# Substitutions in a minibinder against a bacterial cupin

The target is a bacterial cupin type-2 domain-containing protein.

Target sequence: MQKSKVLKPNEINWEPHPQLANAKVAYLLSNRDEKVDVTCLLVHLPAGTQVEKHTHENSDDIVYVLKGKGKMWIDQVGDVPMVEGTFIRIPKGVLHQPRHIEEDLIAYDVFYPFLA

Starting minibinder: SKELYKIYEEIVEEYKKAKTLEEKEKVDEKILELYQKLYKKFKDVMDDDIPDLTEEEKEAREFYKELWKNLYKLSRKVAREVREAKEERRKAQ

Backbone model:
């Protein structure tokens, strides 16, 4: 039986992003650590971060922007603003790119099914 | 562009001299500052899907991409060394 999980702000562990050297992630809930079917993390994209266009083959990418300013380019949609309160759901297989990060951006990010 | 490459080279030299956790963290900070300078200077040409760039703008984008690639490689090395230094300090306590 899985246990409830609570993380206080000082217990959040930021680690290097697996693919972006200048970015960081903090895993809040994951298959890696808790064997659950979802990945919930915080991502920190410093101002000026460059991300290549990419897809996630098997997972939806759900983004809620907590702080900062930038854009999310989404195939067939174009650039959409990322500012505090922006919600974005990107289906599996859809090409997208966080870009034009003008202010350090922090987002809550959910992958379903899990990435990690 | 010559100025930004010189800043990169100075960071490389500082990285070579960095021994302590604090010195490595300082290098990491300078790397982030350079990322911001690159964005500010090249934001109008950096995206791969911008139509109709002039030859000068294409050259600027290629310079940006090459410098960004070099900076990315350095950033990964520094991040790894900062992580290792933090672990070493933790073990010593």
């Amino acid at each position: 039986m899985q246990k409830s999980k609570v993380l206080k702000p000082n217990e959040i562990n930021w680690e290097p992003h697996p693919q972006l050297a200048n970015a960081k992630v903090a895993y809040l809930l994951s298959n890696r650590d808790e064997k659950v079917d979802v990945t919930c993390l915080l991502v920190h994209l410093p101002a000026g971060t460059q991300v290549e266009k990419h897809t996630h083959e098997n997972s939806d990418d759900i983004v809620y922007v907590l702080k900062g300013k930038g854009k999310m380019w989404i195939d067939q949609v174009g650039d959409v603003p990322m500012v505090e309160g922006t919600f974005i759901r990107i289906p599996k297989g859809v090409l997208h790119q966080p870009r034009h990060i003008e202010e350090d951006l922090i987002a809550y990010d959910v992958f379903y099914p899990f990435l990690a | 562009s010559k100025e930004l490459y010189k800043i990169y080279e100075e960071i490389v030299e500082e990285y070579k001299k960095a021994k302590t956790l604090e010195e490595k963290e300082k290098v990491d900070e300078k790397i982030l500052e350079l990322y911001q300078k690159l964005y500010k200077k090249f934001k109008d040409v950096m995206d791969d899907d911008i139509p109709d760039l002039t030859e000068e703008e294409k050259e600027a984008r290629e310079f940006y991409k090459e410098l960004w690639k070099n900076l990315y490689k350095l950033s990964r090395k520094v991040a790894r060394e900062v992580r290792e230094a933090k672990e070493e300090r933790r073990k010593a306590q």

The site consists mostly of loops, around target residues Gln19 to Asn22, Pro46 to Lys53 and His100 to Glu102, with Trp73 and Arg99 contributed by strands. The 93-residue binder meets it with helix 2, helix 3 and the loop between them.

All structures and binding outcomes here are predictions, with no experimental measurements behind them. Each variant is built from and compared with the current lead, initially the starting design.

## 1. W68N and R83E

On binder helix 3, Trp68 rests against target Gln50, and Arg83 grazes target Pro16. Our calculations indicate that W68N and R83E together favor complex formation, and this variant becomes the lead. Asn68 still meets Gln50, Glu83 settles against Pro16, and binder Arg76 gains a hydrogen bond to the backbone of target His17. Helix 3 may sit better, but neither substitution can be credited alone.

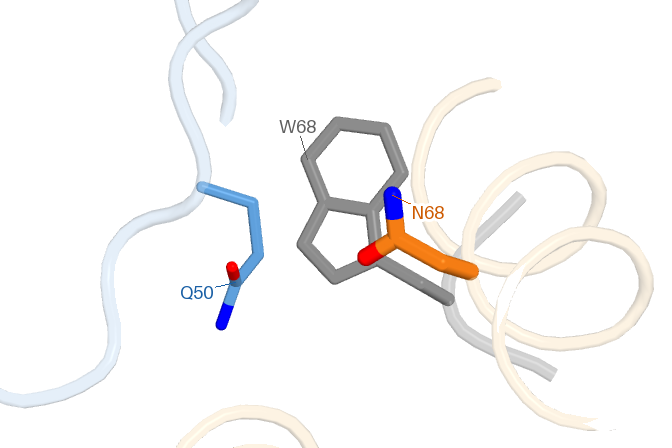
W68N beside Gln50, with the old side chain in gray, the new one in orange and the target residue in blue. Each close-up shows one of several predicted models, with close polar atoms joined by dashes; only those that persist from model to model count as bonds in the text.

## 2. Y72D

Consider Y72D, replacing a helix 3 tyrosine that hydrogen-bonds to the target's Gln19 backbone and lies against its Ala21. Relative to the current lead, predicted affinity is sharply lowered. No reliable bound arrangement emerges. Aspartate probably lacks both the reach for that bond and the ring surface for packing.

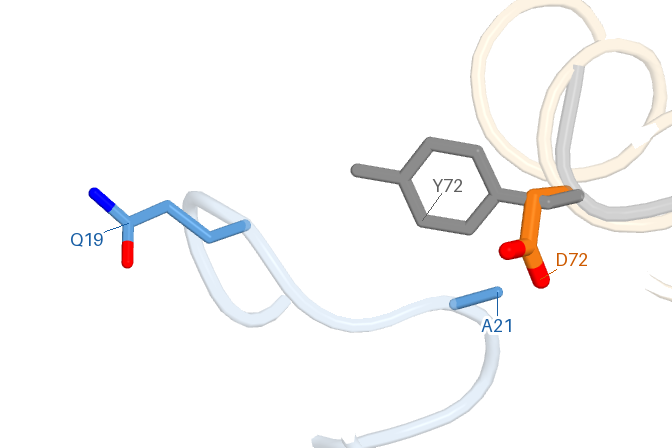
Y72D overlaid on the lead's pose, with target Gln19 and Ala21.

## 3. Q36K

Gln36, on binder helix 2, sits against target Ala47. Q36K is a large predicted loss for binding. The binder's placement becomes uncertain, possibly because a positive charge is poorly accommodated beside the small, nonpolar alanine.

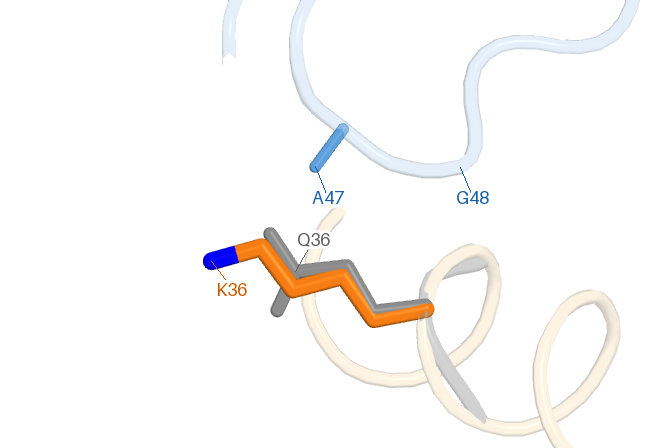
Q36K overlaid on the lead's pose, with target Ala47 and Gly48.

## 4. Q36F

Q36F puts an aromatic ring in place of the same glutamine beside target Ala47. Computed affinity, with the current lead as reference, decreases steeply. The complex cannot be modelled with confidence, so no contacts explain the result.

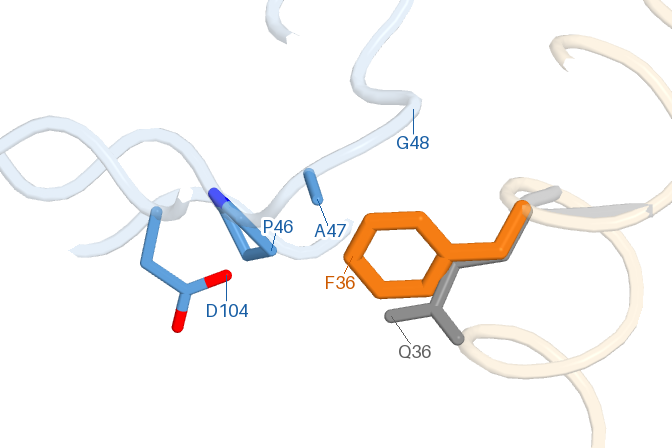
Q36F overlaid on the lead's pose, with target Pro46, Ala47, Gly48 and Asp104.

## 5. D49Y and Y64H

Binder loop residue Asp49 forms salt bridges with target Lys53 and Arg99 and hydrogen-bonds to target Trp73. Tyr64, on helix 3, packs against and hydrogen-bonds to target Gln50. In this binder, D49Y with Y64H greatly reduces predicted binding. No dependable pose remains. Removing the charge that complements a basic patch is a plausible cause, though the substitutions are not separated.

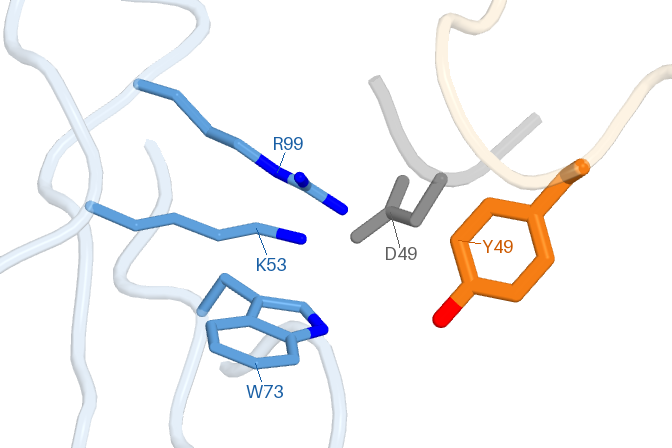
D49Y overlaid on the lead's pose, with target Lys53, Trp73 and Arg99.

## 6. Y64D

Y64D changes only the binder tyrosine that engages target Gln50. If it were made, binding would be expected to suffer severely. The model finds no convincing complex. A short carboxylate probably cannot reproduce the ring's packing or reach as far as its hydroxyl.

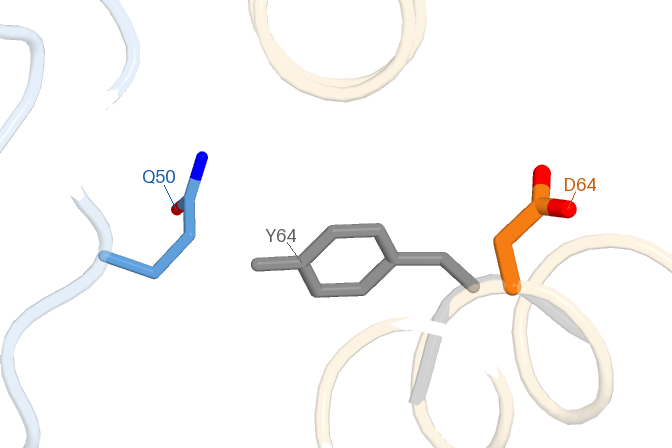
Y64D overlaid on the lead's pose, with target Gln50.

## 7. S75V

Ser75, on binder helix 3, only brushes target Ala21 and Asn22. Our calculations indicate that S75V strongly disfavors complex formation. The bound geometry is unresolved. Branched valine may crowd the target loop, or the serine hydroxyl may matter more than its light contact suggests.

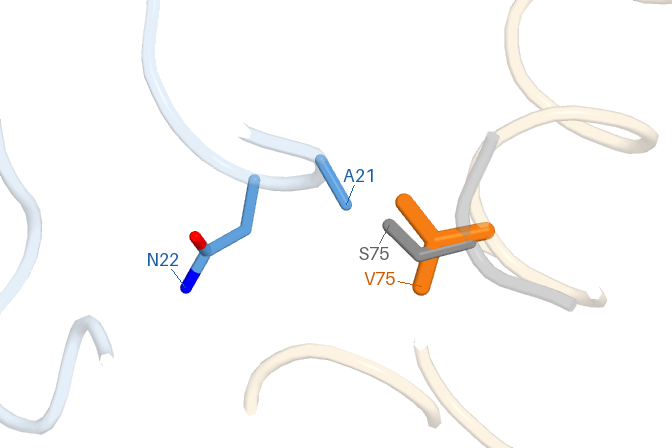
S75V beside target Ala21 and Asn22.

## 8. Y39T

Consider Y39T on helix 2, where the tyrosine lies against target Gly48, His100 and Glu102 and hydrogen-bonds to His100. Modelled affinity falls far below that of the current lead. No trustworthy placement is found, and threonine is probably too short to span these target loops.

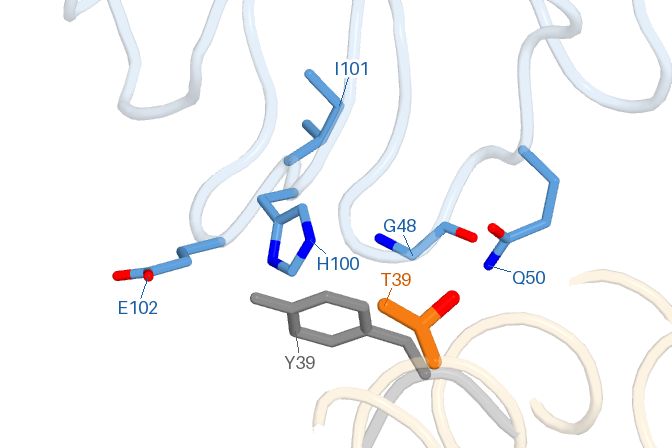
Y39T overlaid on the lead's pose, with target Gly48, His100 and Glu102.

## 9. Y72T

Y72T replaces the binder tyrosine that contacts the target's Gln19 backbone and Ala21. It is a heavy loss for predicted binding. The pose is again uncertain. Since neutral threonine fares like aspartate, losing tyrosine's ring and reach is a likelier cause than charge alone.

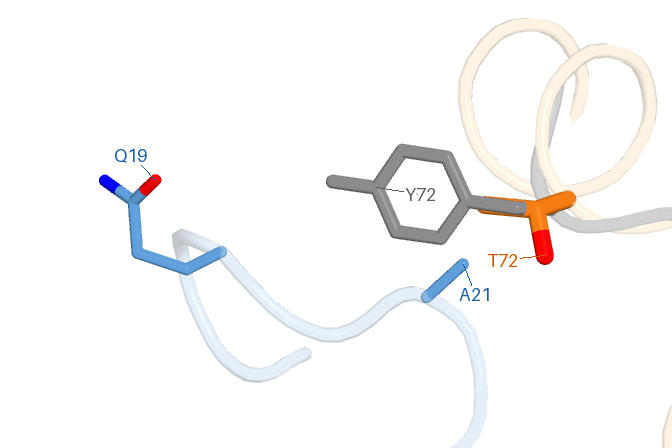
Y72T beside target Gln19 and Ala21.

## 10. Y39F and S75V

Y39F removes the hydroxyl from the binder tyrosine bonded to target His100, while S75V replaces the serine near target Ala21 and Asn22. Predicted affinity following the pair decreases greatly. No well-defined complex results. S75V has that effect alone, so this variant cannot show whether Tyr39 needs its hydroxyl.

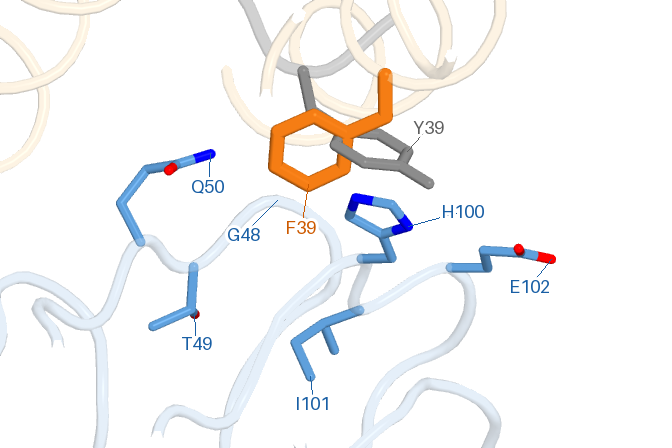
Y39F beside target Gly48, His100 and Glu102.

## 11. L32A

Leu32, on binder helix 2, leans on target Pro46. In this binder, L32A boosts predicted binding, and it is carried forward. Ala32 gives up the Pro46 contact and only skims target Asn22. The contacts do not explain the gain, although a smaller side chain might let the helix settle more easily.

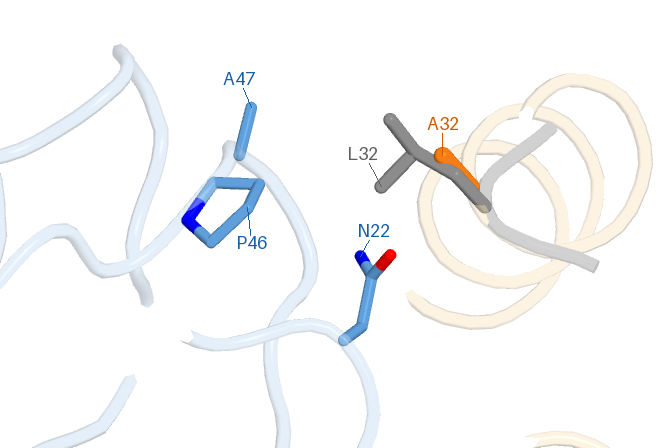
L32A beside target Asn22, Pro46 and Ala47.

## 12. Q36W

Q36W installs tryptophan where binder Gln36 touches target Ala47. With this substitution, binding is expected to improve greatly, and the variant becomes the current lead. Trp36 keeps the Ala47 contact and also reaches target Glu102, while binder Tyr35 loses its packing against target Gln50. The indole may bridge these loops in a way that lysine and the smaller phenylalanine cannot. Those were tried before L32A, however, so the background may also matter.

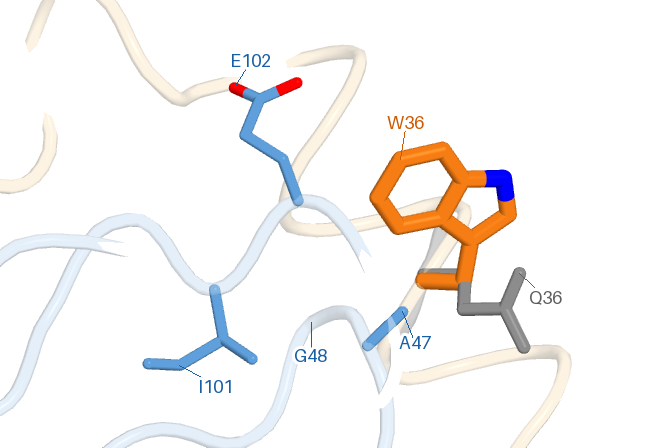
Q36W beside target Ala47, Gly48, Ile101 and Glu102.

## 13. Y39R and N68S

Binder Tyr39 now hydrogen-bonds to target Glu102 as well as His100, while binder Asn68 has only a glancing contact with target Gln50. Our calculations indicate that Y39R with N68S strongly disfavors complex formation. The binder cannot be placed reliably. Losing the well-connected tyrosine seems the likelier cause, but neither substitution is tested alone.

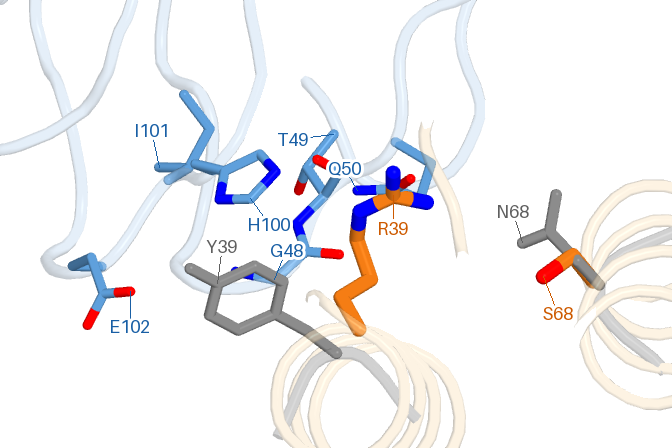
Y39R and N68S overlaid on the lead's pose, with target Gly48, Gln50, His100 and Glu102.

## 14. S75Y

Consider S75Y, at a binder serine that now nestles against target Ala21 and hydrogen-bonds to the backbone of target Asn22. Relative to the current lead, computed affinity is much lower. No credible pose appears. Together with S75V, this suggests a tight space suited to a small polar side chain.

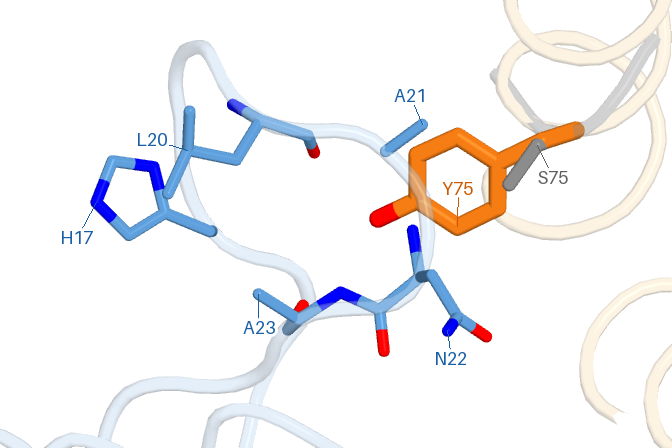
S75Y overlaid on the lead's pose, with target His17, Leu20, Ala21 and Asn22.

## 15. K43G

Lys43, in the binder loop, makes only faint contact with target His100 and Glu102. K43G is a major predicted loss for binding. Gly43 has no persistent contact with the target. So small a contact change hardly explains the result; glycine may loosen the loop carrying binder Asp47 and Asp49.

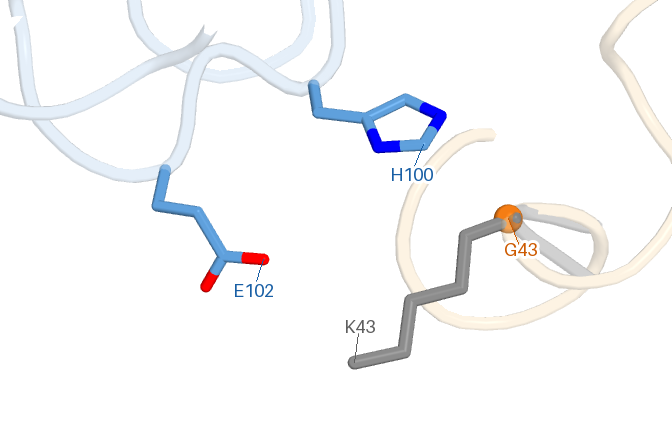
K43G beside target His100 and Glu102.

## 16. Y39M

Y39M puts a flexible, nonpolar chain where binder Tyr39 meets target Gly48, His100 and Glu102. Modelled affinity, with the current lead as reference, decreases sharply. Met39 still touches His100 and Glu102 but forms no hydrogen bonds to them. Binder Tyr35 shifts from target Ala21 to Gly48, and binder Lys43 settles on His100. Binder Trp36 and Ser75 lose their packing against Glu102 and Ala21, respectively. Tyrosine's rigid ring and hydroxyl probably help keep the wider interface aligned.

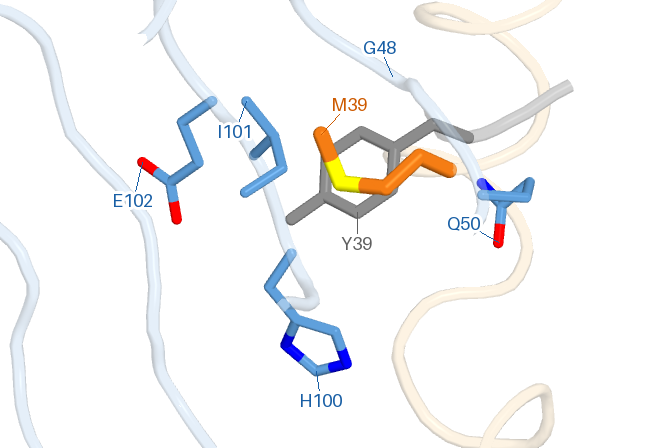
Y39M beside target Gly48, His100 and Glu102.

## 17. D47E

Binder loop residue Asp47 lies against target Arg99, forms a salt bridge with it and hydrogen-bonds to target His100. In this binder, D47E substantially reduces predicted binding. Glu47 trades those contacts for a hydrogen bond to target Gln97. Binder Asp49 also loses its bond to target Trp73, and binder Tyr72 and Arg76 lose contacts with target Leu20. The charge is unchanged, so the extra length probably misplaces the carboxylate.

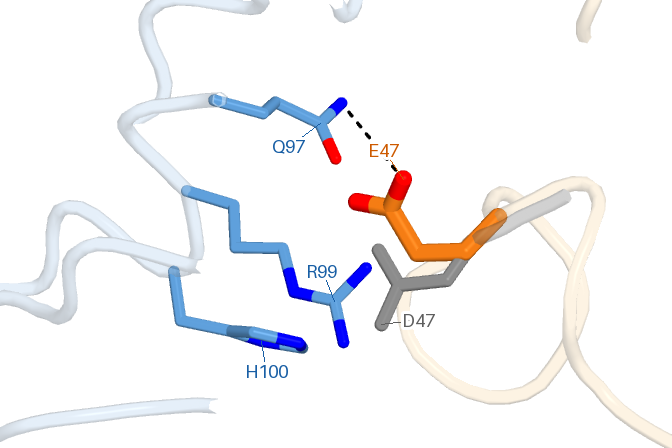
D47E beside target Gln97, Arg99 and His100.

## 18. A79P

Ala79, on binder helix 3, rests on target Pro16. If A79P were made, binding would be expected to weaken. Pro79 retains that contact, but binder Tyr72 no longer packs against target Leu20. Binder Ser75 and Arg76 also lose their bonds to the target backbone at Asn22 and Leu20, respectively. Proline lacks a backbone NH and probably distorts the helix.

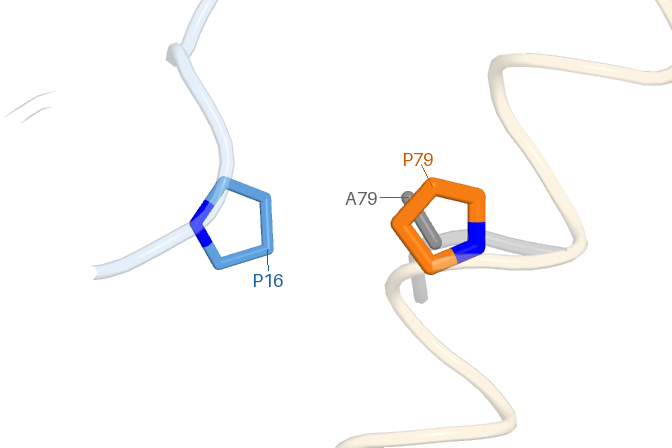
A79P beside target Pro16.

## 19. R76N

Arg76, on binder helix 3, hydrogen-bonds to the target backbone at His17, Pro18 and Leu20 and lies along target Gln19. Our calculations indicate that R76N strongly disfavors complex formation. Asn76 merely grazes target Ala21. Binder Tyr64 loses its bond to target Gln50, and binder Ser75 its packing against Ala21. Asparagine is probably too short to reach the loop's carbonyls.

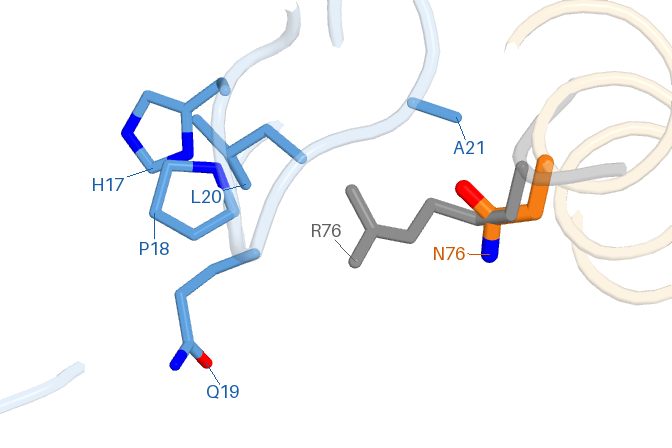
R76N beside target His17, Pro18, Gln19, Leu20 and Ala21.

## The overall lead

The best design is variant 12, carrying L32A, Q36W, W68N and R83E. It is predicted to bind far better than the start, and its interface is modelled with confidence.

Final sequence: SKELYKIYEEIVEEYKKAKTLEEKEKVDEKIAELYWKLYKKFKDVMDDDIPDLTEEEKEAREFYKELNKNLYKLSRKVAREVEEAKEERRKAQ

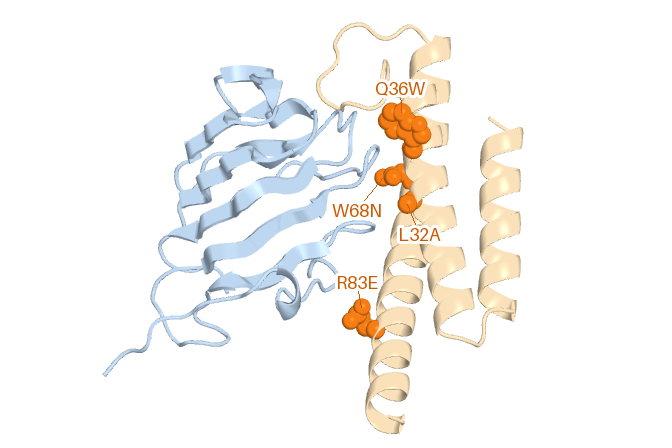
The whole final complex, with the target in pale blue, the binder in pale orange and side chains that differ from the start as orange spheres.

## What this target wants from a binder

On binder helix 2, the predictions favor large aromatics that span target loops: Trp36 between Ala47 and Glu102, and Tyr39 across Gly48, His100 and Glu102. Nearby, alanine is preferred to leucine at binder position 32.

In the binder loop, they favor short acidic side chains, with Asp47 facing target Arg99 and His100, and Asp49 facing target Lys53, Trp73 and Arg99. The case for Asp49 rests on its contacts and a paired substitution.

On helix 3, they favor Tyr64 against target Gln50. Binder Tyr72, Ser75 and Arg76 hydrogen-bond to the backbone of the target's His17 to Asn22 loop, which appears to need long donors at binder positions 72 and 76 and a small one at 75. Binder Asn68 and Glu83 are supported only as a pair.

The predictions argue against replacing the binder tyrosines at 39, 64 and 72 with short or nonaromatic residues, enlarging Ser75, shortening Arg76 or lengthening Asp47. They also disfavor lysine or phenylalanine at 36, at least alongside Leu32, as well as glycine at 43 and proline at 79, which may disturb the backbone that holds the contact residues in place.